# Mutating a nanobody against 4-carboxymuconolactone decarboxylase

The target is a bacterial 4-carboxymuconolactone decarboxylase, or possibly one domain of it.

Target sequence: MSDDLKEKTRKTAELLFRGVDTSEGGDALWRQFDKELAKEISMFYTGRLYSREVLSQKQRELCVVAALTVLNRAEELRLHIHAARNVGATREEIAEVIFQMLVYGGAPVMVEGLKVAKRVLQERGEWKE

Starting nanobody: QVQLVESGGGSVQAGGSLRLSCAASGSGAGRLLLAWFRQAPGKGREGVAVIFGQAKYLDAVKGRFTISQDNAKNTLYLQMNSLKPEDTAMYYCAALKVVKNYNTLLKASAYQYWGQGTQVTVSS

In silico complex, binder last:
């Protein structure tokens, strides 16, 4: 059973983050403090929660983009905009979600979200001047 | 530890088609970004195609070659249509772990792992 959860964790992380620099993400930091606890967190978070199929991965990542925009968590937002792109969310869909956060987090939060989205699109070679 | 194996090369006449496959295996292979390169005799390695959200192609192959990926099998494909003699080359699969600069995705210096290659020969 732990091998099945490890496999789900691995496959989900591959789907979401292939090609993405995660060295500044929370998982990288957690491992520096406690490798075993970080592994348990990753198996629960990535393996159990993110492998559920009630939402598609695209739907899930758009919800995460909305939440992280309002919470103003730029580095986590960067990782999850990359993940949203990896699972098929378009730049237009991502921008729409961030624009909608104007009414929940205010203009400064929305603007910071747009800055992060622009950065991600530039990192991916998808930004046209 | 990472191993990349190309297949599907061969000889065809101009106008023909071939489909190349690259299977990635080993620890961490599923996290690798895979790309196609080619090397004609006496030339350097030239980036042909890569997927990173969107597909990016060498200008000389746009509209003729299509890159695709099967994530479940860690396999990258290159469908090559309307082949020309100038497409004759050894075709390589290459891999990298983290994209540092999107402008280098078709540059050989960005890639850490390489397959042995599969020969494509297009006769006139």
């Amino acid at each position: 059973m732990s091998d099945d959860l490890k496999e789900k964790t691995r496959k989900t992380a591959e789907l979401l983050f292939r090609g993405v620099d995660t060295s500044e993400g929370g998982d990288a930091l957690w491992r520096q403090f406690d490798k075993e606890l970080a592994k348990e967190i990753s198996m629960f978070y990535t393996g159990r929660l993110y492998s559920r199929e009630v939402l598609s991965q695209k739907q899930r990542e758009l919800c995460v983009v909305a939440a992280l925009t309002v919470l103003n968590r730029a580095e986590e937002l960067r990782l999850h905009i990359h993940a949203a792109r990896n699972v098929g969310a378009t730049r237009e869909e991502i921008a729409e979600v961030i624009f909608q956060m104007l009414v929940y987090g205010g203009a400064p939060v929305m603007v910071e979200g747009l800055k992060v989205a622009k950065r991600v699109l530039q990192e991916r070679g998808e930004w046209k001047e | 530890q990472v191993q990349l194996v190309e297949s599907g090369g061969g000889s065809v006449q101009a106008g023909g088609s071939l489909r190349l496959s690259c299977a990635a295996s080993g620890s961490g292979a599923g996290r690798l970004l895979l790309a196609w390169f080619r090397q004609a005799p006496g030339k350097g390695r030239e980036g042909v195609a890569v997927i990173f959200g969107q597909a990016k192609y060498l200008d000389a192959v746009k509209g003729r070659f299509t890159i695709s990926q099967d994530n479940a099998k860690n396999t990258l494909y290159l469908q090559m249509n309307s082949l020309k003699p100038e497409d004759t080359a050894m075709y390589y699969c290459a891999a990298l772990k983290v994209v540092k600069n999107y402008n280098t995705l078709l540059k050989a210096s960005a890639y850490q792992y390489w397959g042995q290659g599969t020969q494509v020969t297009v006769s006139s």

The site combines the target's Arg18–Asp21 loop, helical residues including Glu14, Phe17, His82 and Asn86, and the Gln122–Glu126 stretch where a helix ends. Numbering runs sequentially along each chain, with no antibody scheme. All structures and binding effects here are computed, not measured.

Each mutant is built on the best design so far, called the working design, and compared with it.

## G30H+Y102H

The G30H+Y102H mutant is predicted to bind less avidly than the starting nanobody. It puts imidazole rings in CDR1 and CDR3, but neither design can be placed reliably on the target, so contacts offer no explanation. Both mutations are dropped.

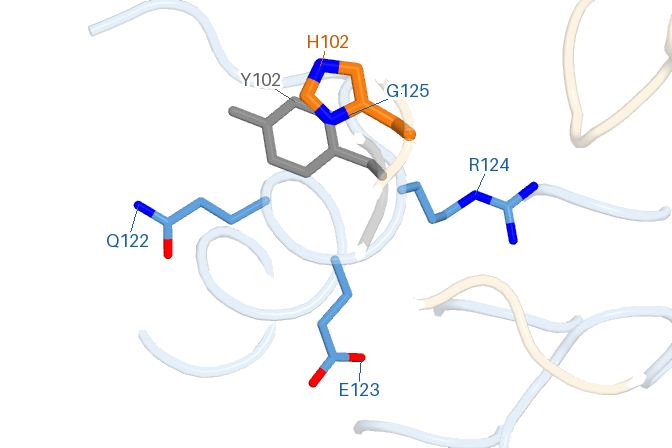
Y102H is shown with the old side chain in gray, the new one in orange and target residues Gln122 to Gly125 in blue. These views use one predicted model apiece and draw its polar contacts as dashes; the text follows the consensus of the predictions, so the two can differ.

## G30H

The computed verdict on G30H alone is reduced binding. The binding mode is still unresolved, though CDR1 may need glycine's small size or flexibility here. Gly30 stays.

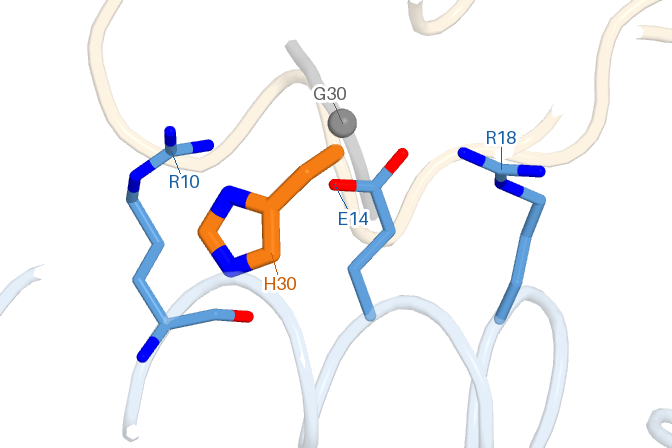
G30H is shown with target Arg10, Glu14 and Arg18.

## L32T+F52L

The modelled complex bearing L32T+F52L is likely looser than the starting one. CDR1 trades a hydrophobic side chain for a polar one and CDR2 loses an aromatic ring. With no dependable structure the cause is unclear, and neither mutation is kept.

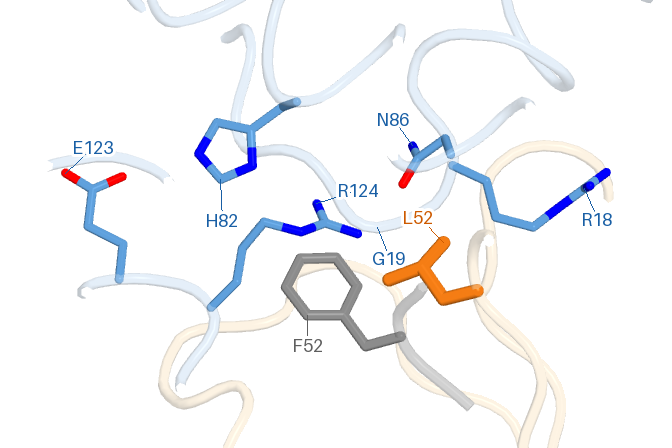
F52L is shown with target residues including Arg18, His82 and Arg124.

## R31H+V99S

With R31H+V99S, binding drops, per the model. The mutant gives up a positive charge in CDR1 and a small hydrophobic group in CDR3. Its placement is again uncertain, and the starting nanobody remains the working design.

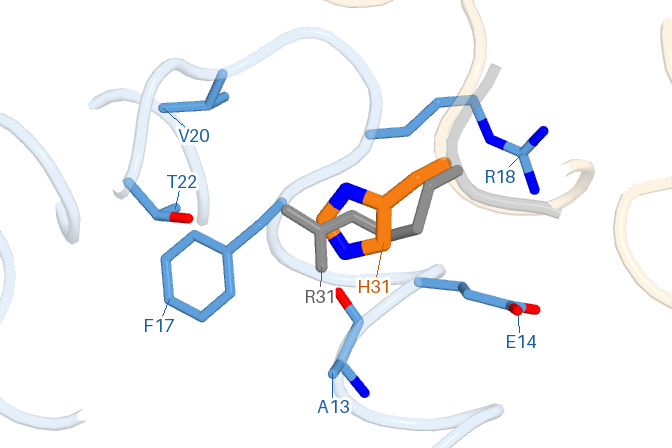
R31H is shown with target residues including Glu14, Phe17 and Thr22.

## F52W

The F52W mutant is expected to bind far more avidly than the working design, and a well-defined complex now appears. Trp52 in CDR2 lies against target Gly19, Val20, His82 and Arg124. It hydrogen bonds to the target's Arg18 backbone and to Asn86, while its own backbone bonds to Arg124.

An indole offers more surface than a phenyl ring, plus an NH donor, which probably lets it bridge these separate segments of the target. F52W is carried forward.

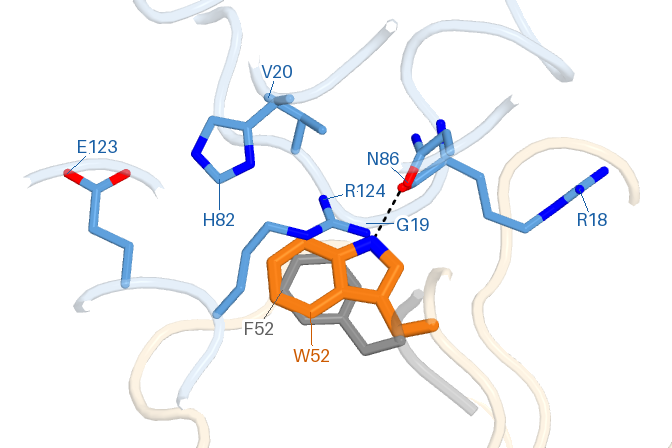
F52W is shown with target residues including Arg18, Gly19, Val20, His82, Asn86 and Arg124.

## R31H+V98R

The predicted verdict on R31H+V98R is sharply reduced binding. In the working design, Arg31 rests on target Glu14 and Phe17 and hydrogen bonds to Thr22 and the Phe17 backbone. Binder Val98 lies against target Asp21.

Arginine near that aspartate looks attractive, yet the mutant has no reliable binding mode. Histidine may lack the reach, or the new arginine may crowd the loop. Both are discarded.

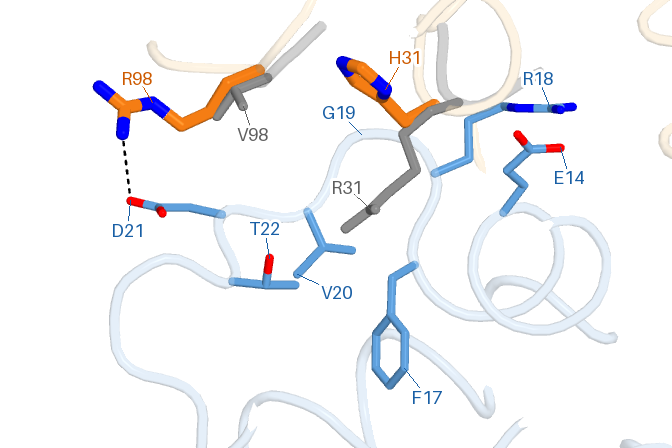
R31H+V98R is shown with target Glu14 and Phe17 through Thr22.

## L32V+V98M

The complex bearing L32V+V98M is predicted to be looser. Binder Leu32 makes a backbone hydrogen bond to target Arg18, which Val32 only grazes. Met98 meets target Asp21 as valine does.

Binder Arg31 gains a backbone bond with target Gly19, but Trp52 loses its bond to target Arg124 and Val99 loses its packing against Gly19. These losses may outweigh the gain, and the working design stands.

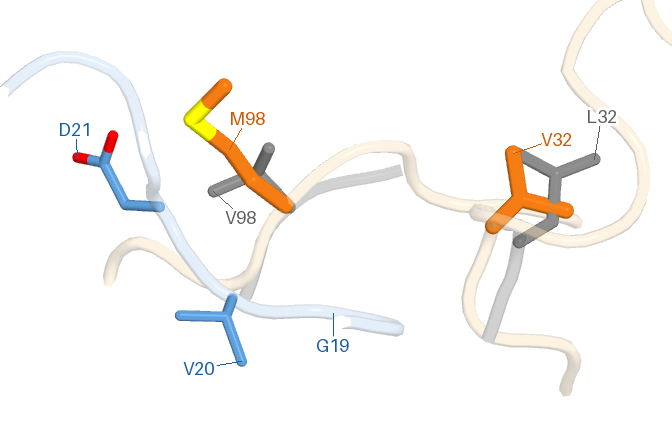
L32V+V98M is shown with target Gly19, Val20 and Asp21.

## G53E+Y102E

With G53E+Y102E, modelled binding drops steeply. Beforehand, binder Gly53 skims target Arg85 and Arg124, and Tyr102 covers target Arg124 and Gly125. Glutamates might seem to suit those arginines, but the mutant cannot be placed with confidence. Losing the ring or crowding position 53 could be responsible. Neither mutation is kept.

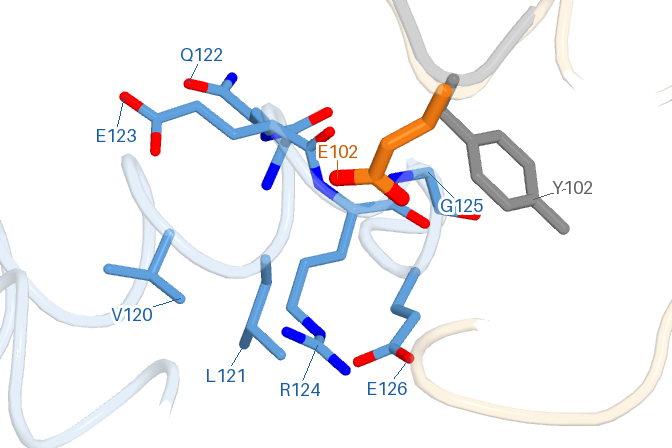
Y102E is overlaid on the earlier design's pose, with target Val120 through Glu126.

## V98G+Y102F

By prediction, the V98G+Y102F mutant should bind more avidly. Gly98 gives up valine's packing on target Asp21 and only brushes that loop. Phe102 keeps the contact with target Arg124 and Gly125 and adds a backbone-to-backbone bond with Glu123.

Binder Arg31 gains a backbone bond with target Gly19, and binder Gln54 now bonds to the Arg124 and Gly125 backbones, although Trp52 loses its bond to Arg124. Trimming CDR3 may let the loops settle better, but the credit cannot be divided. Both mutations join the working design.

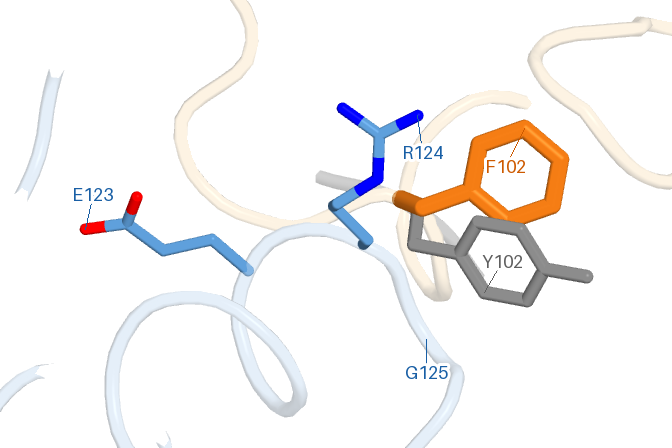
Y102F is shown with target Glu123, Arg124 and Gly125.

## L32A+W52F

The computed verdict on L32A+W52F is greatly reduced binding. Position 32 hardly contacts target Arg18 either way. Phe52 still meets target Gly19 and Arg124 but loses Val20, His82 and the bond to the Arg18 backbone.

Binder Gln54 also loses its bond to Arg124, and Val99 its packing on Gly19. The contacts point toward the missing indole, though L32A may contribute. Both are dropped.

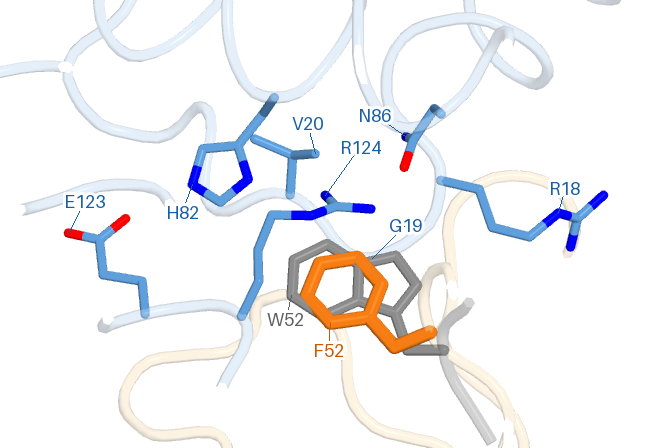
W52F is shown with target residues including Arg18, Val20 and His82.

## L32P+N103G

The modelled complex bearing L32P+N103G is likely much looser. Binder Leu32 and Asn103 only graze target Arg18 and Gly125, respectively, so direct contacts don't explain why the mutant has no clear placement. Proline restricts a backbone and glycine frees it, so altered loop shapes are plausible. The working design is unchanged.

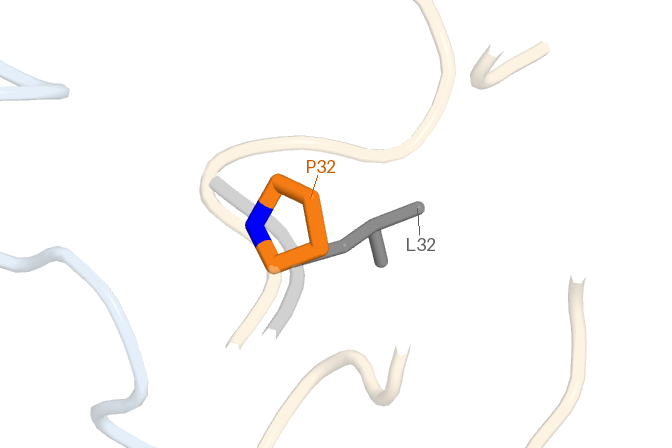
L32P is shown with no target residue close enough to draw.

## W52F+G98V

With W52F+G98V, predicted binding falls a long way. These reversions remove the indole that spans target Val20, His82 and Arg124, and restore bulk beside Asp21. What remains is the starting nanobody plus Y102F, which is not enough to give a well-defined complex. Trp52 and Gly98 stay.

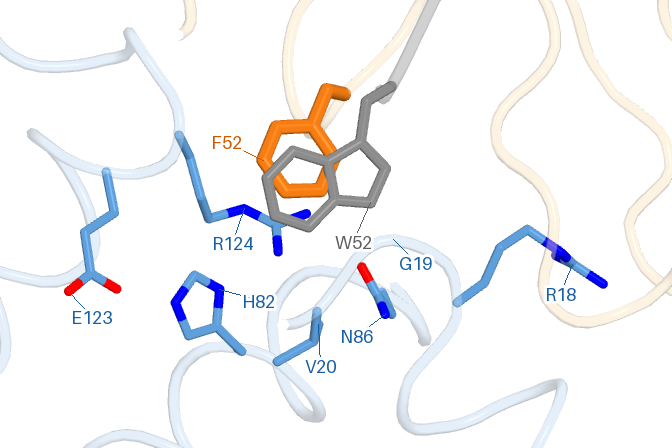
W52F is shown with target residues including Gly19, His82 and Arg124.

## G30F+R31Y

The G30F+R31Y mutant is expected to bind far less avidly. Phe30 lies against target Arg10 and Glu14 but lacks glycine's backbone bond to Arg18. Tyr31 keeps the bond with target Gly19 while trading Glu14 and Thr22 for Ala13 and Phe17.

In the binder framework, Gln69 gains packing on Arg18 and Asn71 loses its bond to it. Binder Gln54 loses both its hydrogen bonds. The new packing apparently cannot repay the lost polar contacts, and the pair is discarded.

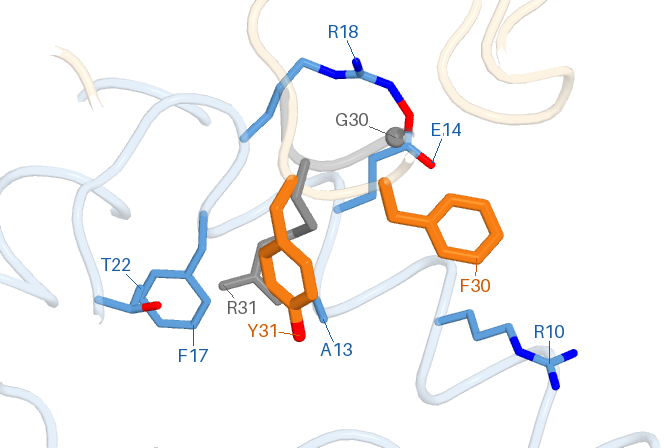
G30F+R31Y is shown with target Arg10, Ala13, Glu14, Phe17, Arg18 and Thr22.

## R31G+W52F

The model's verdict on R31G+W52F is strongly reduced binding. Gly31 retains the backbone bond with target Gly19 but has no side chain to reach Glu14 or Thr22. Phe52 holds target His82 this time, yet loses Val20 and the Arg18 bond.

Binder Gln54 again loses its Arg124 bond and Val99 its Gly19 packing, suggesting that tryptophan helps position other contacts. Neither mutation is kept.

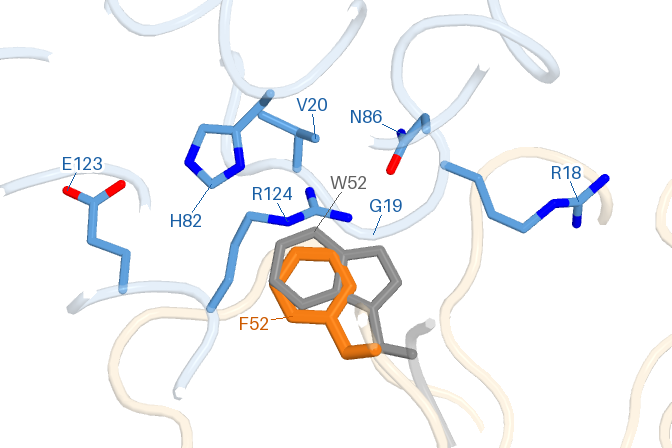
W52F is shown with target residues including Arg18, Val20 and Arg124.

## V99P+F102N

The complex bearing V99P+F102N is computed to be looser. Binder Val99 both packs and pairs backbones with target Gly19, whereas proline, which has no backbone NH, makes only glancing contact. Asn102 leaves target Glu123 through Gly125 to pack and bond with Gln122.

The binder gains backbone bonds from Trp52 to Arg124 and from Gly98 to Gly19, but loses the bonds made by Gln54 and Asn71. The compensation seems incomplete, and the working design stands.

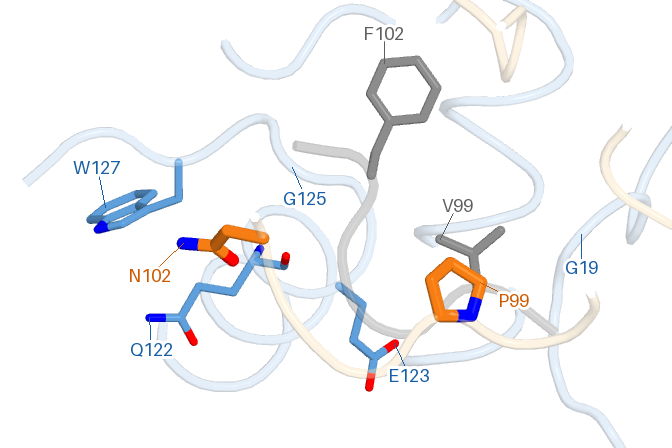
V99P+F102N is shown with the old binder overlaid on the new pose, near target Gly19, Gln122, Glu123, Gly125 and Trp127.

## R31L+L33V

With R31L+L33V, binding rises, per the model. Leu31 keeps the packing on target Glu14 and the backbone bond with Gly19, and swaps the Thr22 hydrogen bond for contact with Phe17. Position 33 just brushes Gly19 before and after, and binder Asn71 loses its bond to target Arg18.

Leucine plausibly suits the nonpolar surface around Phe17, though Val33 could help by adjusting CDR1. Both are carried forward.

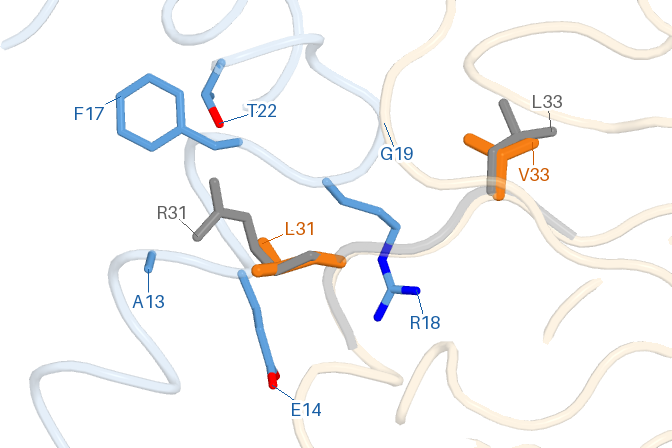
R31L+L33V is shown with target residues including Glu14, Phe17, Gly19 and Thr22.

## What the target wants from a binder

The best design overall is R31L+L33V+F52W+V98G+Y102F, with a confidently modelled interface and far better predicted binding than the start.

Final sequence: QVQLVESGGGSVQAGGSLRLSCAASGSGAGLLVLAWFRQAPGKGREGVAVIWGQAKYLDAVKGRFTISQDNAKNTLYLQMNSLKPEDTAMYYCAALKGVKNFNTLLKASAYQYWGQGTQVTVSS

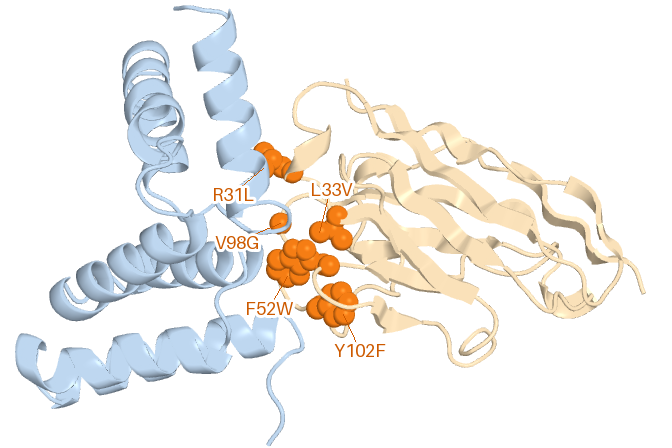
The final complex is shown with the target in pale blue, the binder in pale orange and side chains that differ from the start as orange spheres.

Above all, the predictions favor tryptophan at binder position 52, the only gain traced to a single mutation. It packs across target Gly19, Val20, His82 and Arg124 and bonds to the Arg18 backbone. Around it, they favor an aliphatic Leu31 against target Glu14 and Phe17 and an aromatic Phe102 over Arg124 and Gly125, accompanied by the smaller Val33 and Gly98.

Most other contacts involve backbone. Binder Gly30 and Leu32 bond to target Arg18, Leu31 and Val99 to Gly19, Phe102 to Glu123, and Gln54 to Arg124 and Gly125. Binder Lys100, never varied, forms a salt bridge with target Asp21.

The predictions argue against shrinking Trp52 or adding bulk at position 30. On evidence from paired mutations only, they also disfavor proline at 32 or 99, long side chains at 98, glutamate at 53 or 102, and histidine, tyrosine or glycine at 31. Close packing that preserves the backbone hydrogen bonds fares better here than added charge.